Editing a minibinder against a ribonuclease P protein

The target is the ribonuclease P protein component from Candidatus Levybacteria: MFKKENRLAAEVKFNNSRSFSTFQFILKIKKNGFLLNRFGIIVSKKISKKAVERNKIKRILRDALVALNKNMTQGYDMLFIARPGIFNETKEKIRQSAEESLVKAGIVNM

The starting design is a 74-residue minibinder: MTNNEKALEELKKSPLVQELAEKFKGKSEKEQLAEFIGALVQAADQNGIEYQLMTMEEEMKLFREIKEFIEENQ

Computed backbone of the complex, before any changes:
């Protein structure tokens, strides 16, 4: 899990946000008005019916985001929604796709 | 109609579909699919439609539909 201050609140809505899509996930992002970035990760049962597999995917993405957050612009709410292409994807490719989408969003410097 | 089918119809009526057609140029099918999903989510959000996560088969069905639409309306 993310640190408490970096967890996306359940009530946050993304109907007025920017969206980016990769083969592995959809990223929704908006300014939050706070000092820190907040992250949410959704891995639906449509990705895998096995909780172990869904939790592994969440952990891979969380670990990548924790590392990337060290060099991110702060003050954004971000929601990562796994797509079917994430299944059996390597840890390295998931990390690379996360970085690329955040560069496109303008919050990670290359 | 499902929510995503409604979103697809909104995408077809929106300037987003021409932007999508431009983004398709010179890209692989895998890359085009990612661009399509991004456009579909954006169309859903702009029209107050809740995007529904799809299986790969469901994504490909709608993807083929939008590719046919773009080709017929160029």

The site spans several target strands and their neighbouring loops. The binder's third helix lies against target Ser21, Thr22, Phe23, Ile26, Lys28 and Arg83. The following loop and fourth helix extend the interface to target Ser44, Lys46 and Pro84. All structures and binding outcomes here are computed, not measured. Each step makes one edit to the best design so far, called the reference.

Step 1. What does asparagine in place of binder Lys13 do, at a first-helix position with no lasting target contact? Result: Predicted affinity is essentially unchanged. Asparagine does not engage the target either, and the starting design remains the reference.

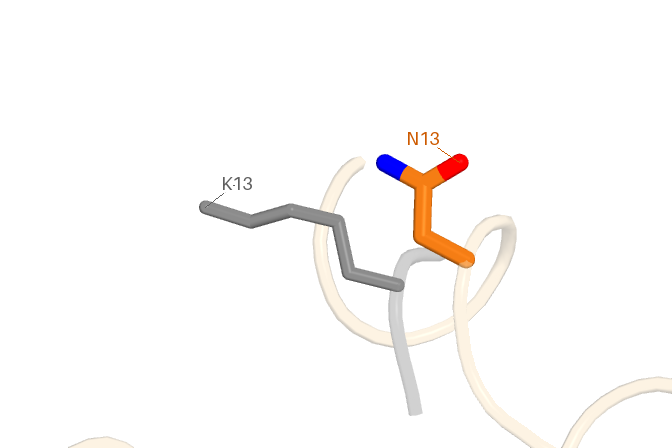
Asparagine (orange) in place of binder Lys13 (gray), with no target residue (blue in other close-ups) near enough to draw. Here and below, any dashes link polar atoms that lie close in one sampled model; the text counts only contacts that most of the models share.

Step 2. Binder Ile37, in the third helix, rests against target Ile26 and Arg83. How does arginine fare in its place? Result: Predicted affinity decreases sharply. The variant cannot be placed reliably on the target, but a long, positive side chain probably suits neither nonpolar Ile26 nor positive Arg83.

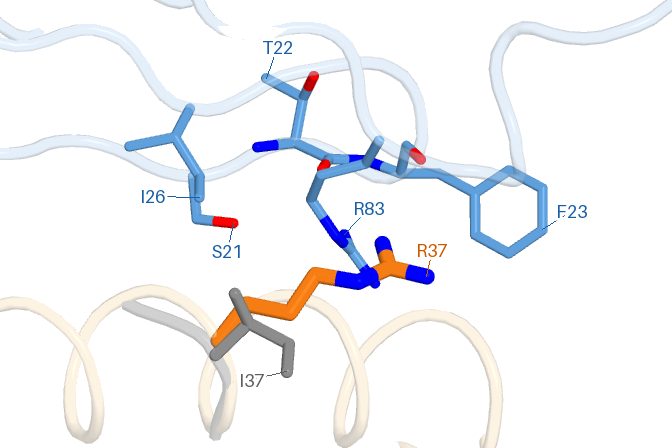
Arginine in place of Ile37, overlaid on the reference pose, with target Ser21, Phe23, Ile26 and Arg83.

Step 3. What about methionine in place of Ile37, beside the same target residues? Result: The variant is a poorer predicted binder. Methionine touches target Arg83 but loses Ile26, suggesting that shape matters as well as nonpolar character.

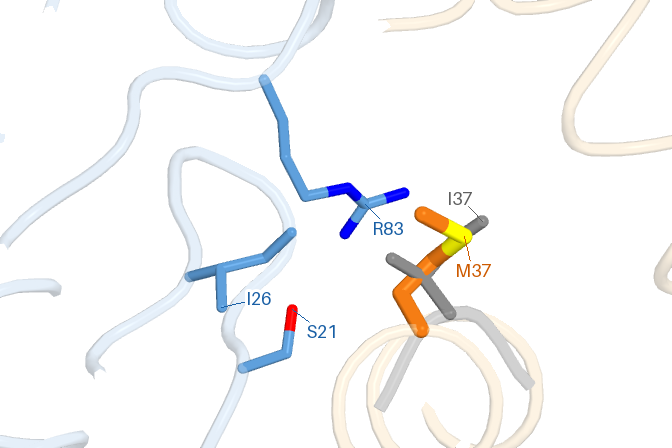
Methionine in place of Ile37, with target Ser21, Ile26 and Arg83.

Step 4. How does alanine in place of Ile37 compare, with less bulk facing target Ile26 and Arg83? Result: Predicted binding holds about level, and the reference stays. Alanine keeps only the Arg83 contact, and binder Glu59 leaves target Pro84. Apparently this position need not be filled completely.

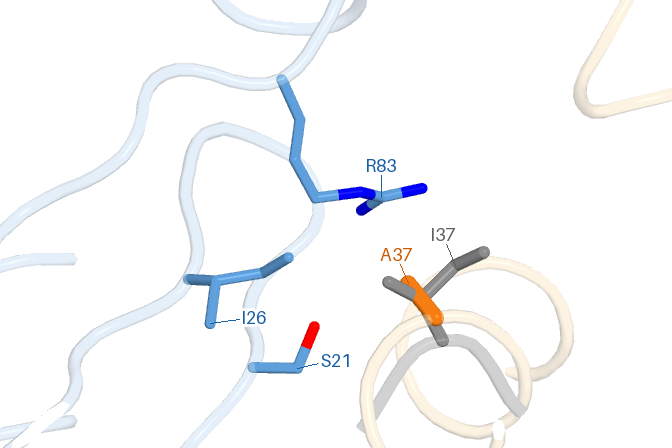
Alanine in place of Ile37, with target Ser21, Ile26 and Arg83.

Step 5. Binder Glu72, in the fourth helix, has no regular partner on the target. Does lysine in its place matter? Result: Predicted affinity hardly moves, and the edit is dropped. Lysine finds no partner either, which likely explains why the charge reversal is tolerated.

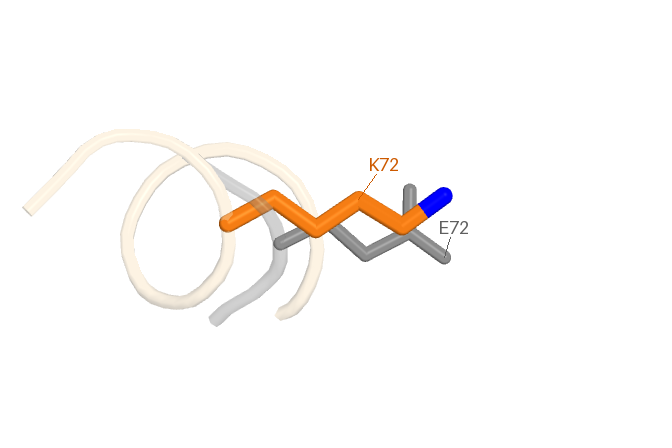
Lysine in place of Glu72, with no target residue close enough to show.

Step 6. Binder Ala34, in the third helix, touches target Thr22 and makes a backbone hydrogen bond to Ser21. What follows from glycine in its place? Result: The edit is predicted to impair binding. Glycine only grazes target Ser21, Thr22, Phe23 and Arg83. Binder Lys30 gains a salt bridge to target Glu89 and binder Leu33 meets Phe23, but lost packing and a more flexible helix may outweigh these gains.

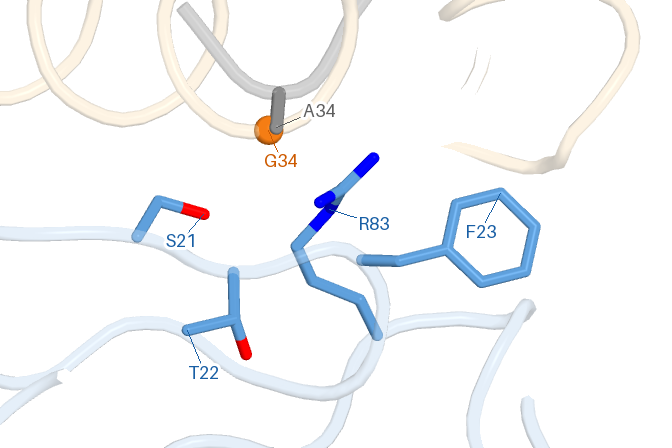
Glycine in place of Ala34, with target Ser21, Thr22, Phe23 and Arg83.

Step 7. Binder Lys30, also in the third helix, leans on target Phe23. What does arginine do in its place? Result: Predicted affinity increases, and this becomes the reference. Arginine keeps the Phe23 contact and forms a salt bridge with target Glu89, which plausibly outweighs its closeness to the target's positive Lys93.

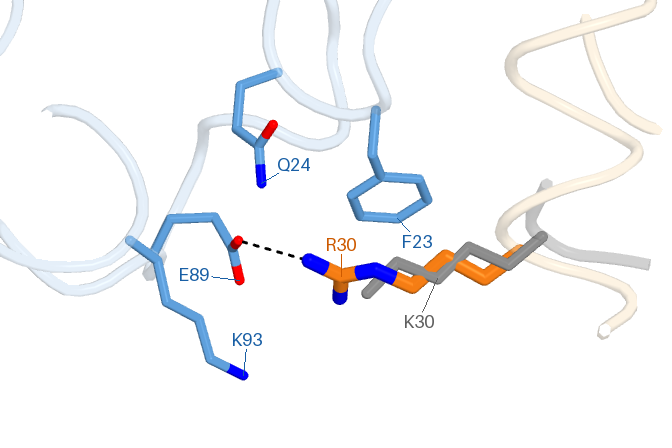
Arginine in place of Lys30, with target Phe23, Gln24, Glu89 and Lys93.

Step 8. How does aspartate in place of Ile37 fare next to target Ile26 and Arg83? Result: This is a much poorer predicted binder, with no dependable bound arrangement. Pairing with Arg83 is conceivable, but burying a charge beside Ile26 probably costs too much.

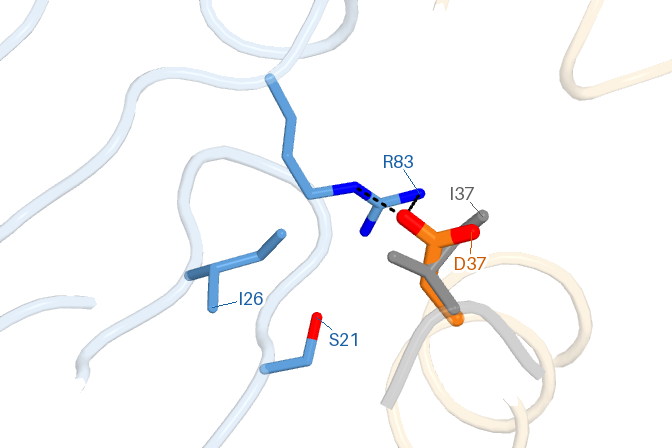
Aspartate in place of Ile37, with target Ser21, Ile26 and Arg83.

Step 9. What happens with threonine in place of Arg30, which touches target Phe23 and pairs with Glu89? Result: Predicted affinity decreases steeply. Threonine still meets Phe23, but the salt bridge disappears. Contacts shift elsewhere too, and binder Ala34 loses its hydrogen bond to target Ser21. A short, neutral side chain may let the binder settle differently.

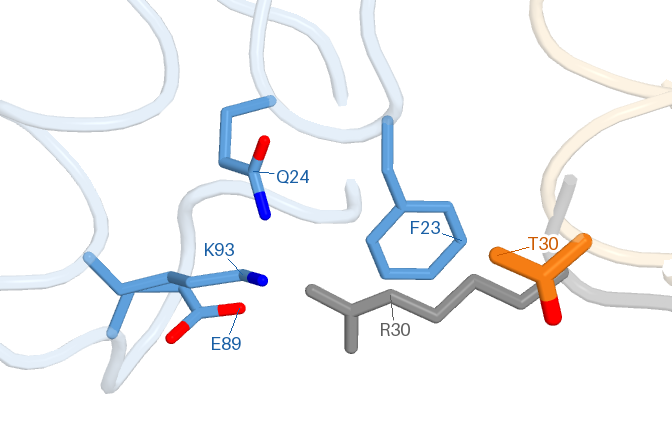
Threonine in place of Arg30, with target Phe23, Gln24, Glu89 and Lys93.

Step 10. What of glutamine in place of Ile37, presenting a neutral amide to target Ile26 and Arg83? Result: The edit is predicted to impair binding severely. Glutamine touches both, plus target Ser21, yet binder Ala34 loses its hydrogen bond and binder Val41 parts from Ile26. A polar group here seems to disturb its neighbours.

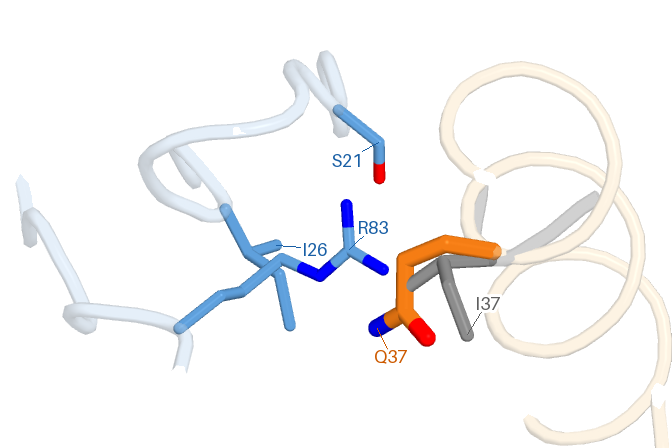
Glutamine in place of Ile37, with target Ser21, Ile26 and Arg83.

Step 11. Does lysine in place of binder Arg64, a fourth-helix residue without persistent target contacts, change anything? Result: Predicted binding is much the same, and the reference stands. Lysine keeps the charge and likewise stays out of the interface.

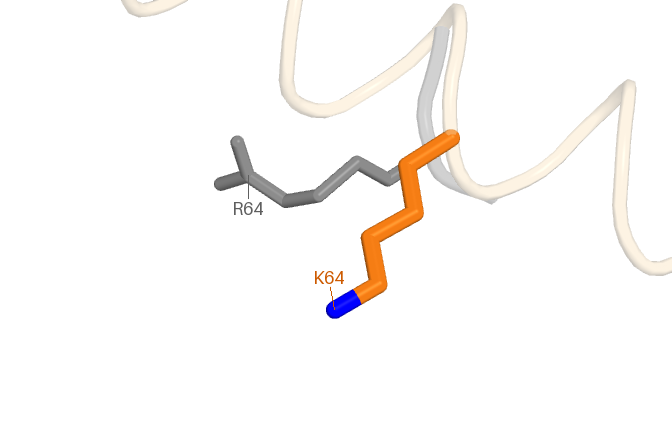
Lysine in place of Arg64, with no target residue near enough to draw.

Step 12. Binder Met56, in the fourth helix, nestles against target Phe23 and Pro84. How does lysine do in its place? Result: Predicted affinity decreases. Lysine retains Pro84 but loses Phe23, probably because its charged tip is a poor match for these nonpolar rings.

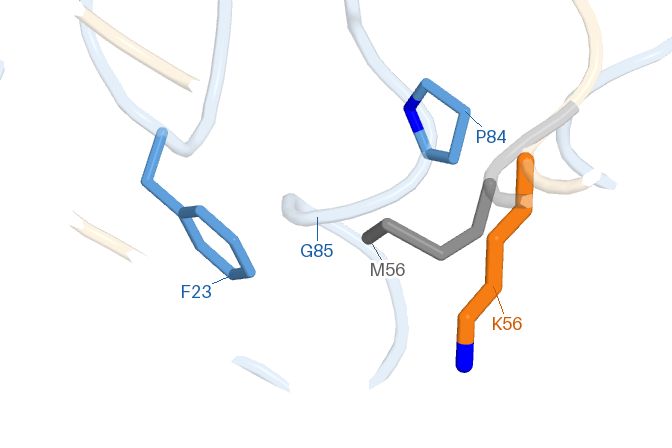
Lysine in place of Met56, with target Phe23, Pro84 and Gly85.

Step 13. What does glutamate in place of Arg30 do, reversing the charge near target Phe23, Glu89 and Lys93? Result: The variant is a poorer predicted binder. The Phe23 contact survives, but the Glu89 salt bridge and binder Ala34's hydrogen bond do not. Glutamate costs less than threonine, so length may matter alongside charge.

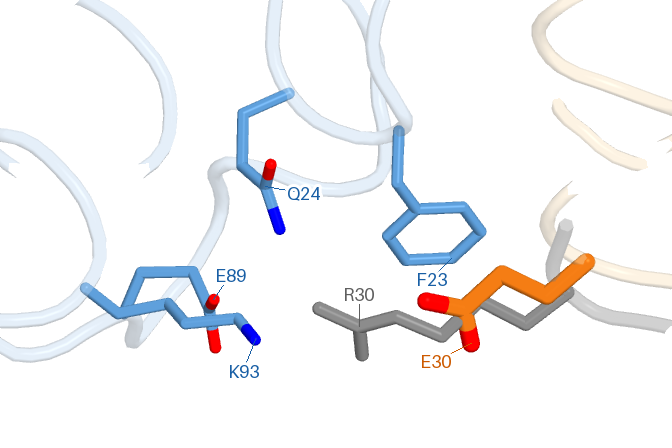
Glutamate in place of Arg30, with target Phe23, Gln24, Glu89 and Lys93.

Step 14. How does valine in place of Ala34 fare against target Ser21 and Thr22? Result: The edit is predicted to improve binding and joins Arg30 in the reference. Valine keeps the backbone hydrogen bond and fits against target Ser21, Thr22 and Phe23. This broader packing likely accounts for the gain, although binder Met56 loses touch with Phe23.

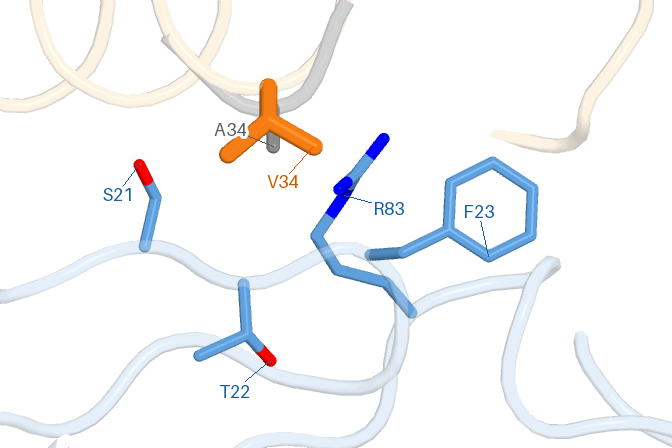
Valine in place of Ala34, with target Ser21, Thr22, Phe23 and Arg83.

Step 15. What comes of phenylalanine in place of Val34, on that stretch from target Ser21 to Phe23? Result: Predicted affinity decreases greatly. Phenylalanine touches Thr22 and Phe23, but the Ser21 hydrogen bond is gone, and the binder's loop loses packing against target Ser44 and Lys46. The ring is probably bulky enough to displace the helix.

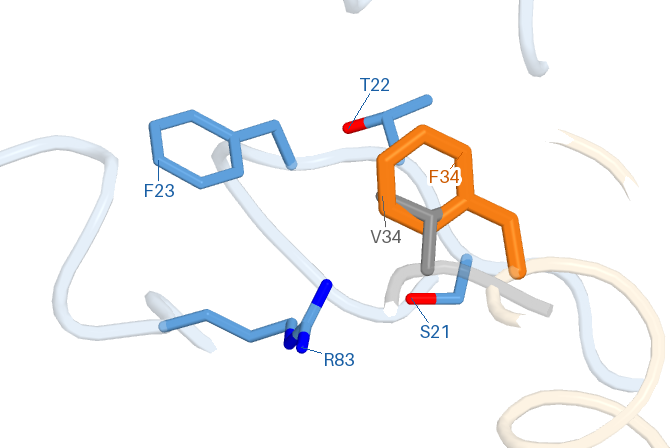
Phenylalanine in place of Val34, with target Ser21, Thr22, Phe23 and Arg83.

Step 16. Binder Leu53, in the loop, touches target Ser44 and Ile81 and makes a backbone hydrogen bond to Lys46. What does valine do in its place? Result: The variant is a better predicted binder and becomes the reference. Valine gives up Ile81 and the hydrogen bond, sitting against target Ser44 and Ile47, while binder Met56 regains target Phe23. The shorter side chain may seat the loop and adjoining helix better.

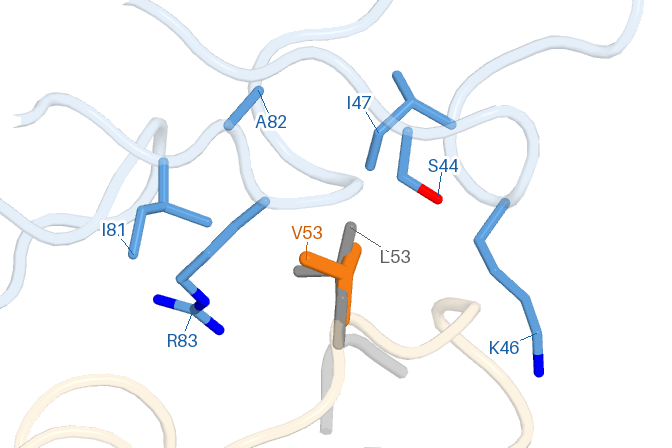
Valine in place of Leu53, with target Ser44, Lys46, Ile47 and Ile81.

Step 17. How does valine in place of Ile37 compare against target Ile26 and Arg83? Result: Predicted affinity stays about the same, so isoleucine remains. Valine preserves both contacts, consistent with a preference for compact nonpolar side chains.

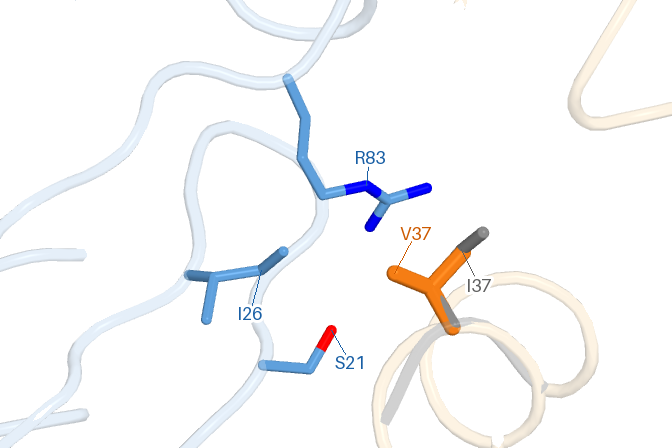
Valine in place of Ile37, with target Ser21, Ile26 and Arg83.

Step 18. Binder Tyr51, in the loop, lies against target Ile26. What happens with phenylalanine in its place? Result: Predicted binding shows no clear change, and tyrosine stays. The ring still meets Ile26, suggesting that the hydroxyl contributes little.

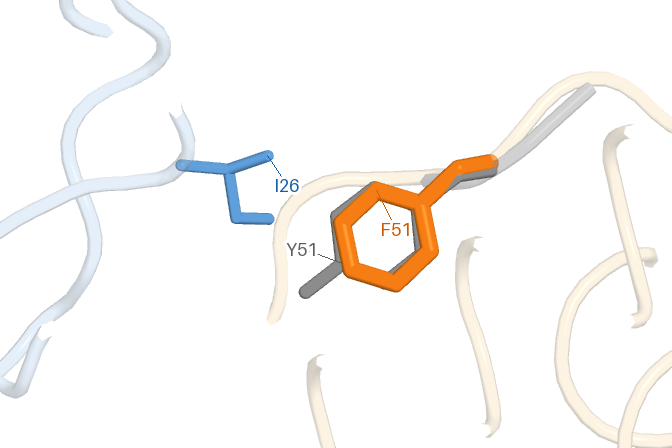
Phenylalanine in place of Tyr51, with target Ile26.

The best design carries arginine in place of Lys30, valine in place of Ala34 and valine in place of Leu53. It is a far better predicted binder than the start, and its interface is modelled with confidence.

Its sequence is: MTNNEKALEELKKSPLVQELAEKFKGKSEREQLVEFIGALVQAADQNGIEYQVMTMEEEMKLFREIKEFIEENQ

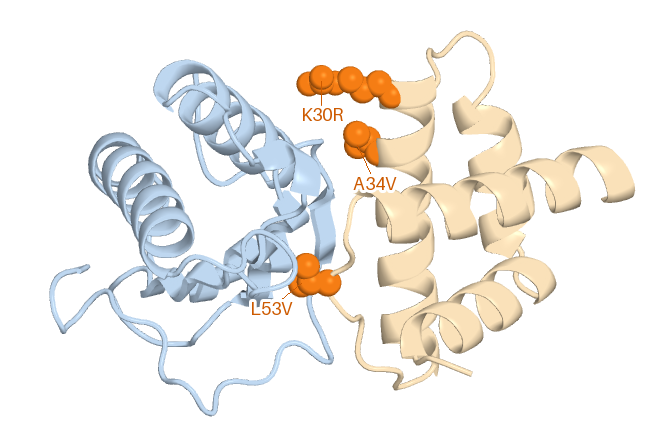
The final complex, with the target pale blue, the binder pale orange and the changed side chains as orange spheres.

The predictions favor a close fit along the binder's third helix. Position 34 does best with valine, which covers target Ser21 to Phe23 while preserving the backbone hydrogen bond; glycine appears too small and phenylalanine too large. Position 37 accepts isoleucine, valine or alanine, whereas methionine and especially glutamine, arginine and aspartate are best avoided. At position 30, beside target Phe23, arginine is favored over lysine, glutamate and threonine. Its salt bridge to target Glu89 is not evident in the final model, so that explanation remains tentative.

Beyond that helix, the predictions favor valine over leucine at binder position 53 and methionine over lysine at 56, while either tyrosine or phenylalanine serves at 51. The final model also has binder Val41 against target Ile26, and salt bridges from binder Asp45, Glu58 and Glu59 to target Lys28, Lys46 and Arg83 respectively, though no step tests those binder positions. The edits away from the interface, at binder positions 13, 64 and 72, make little difference to predicted affinity.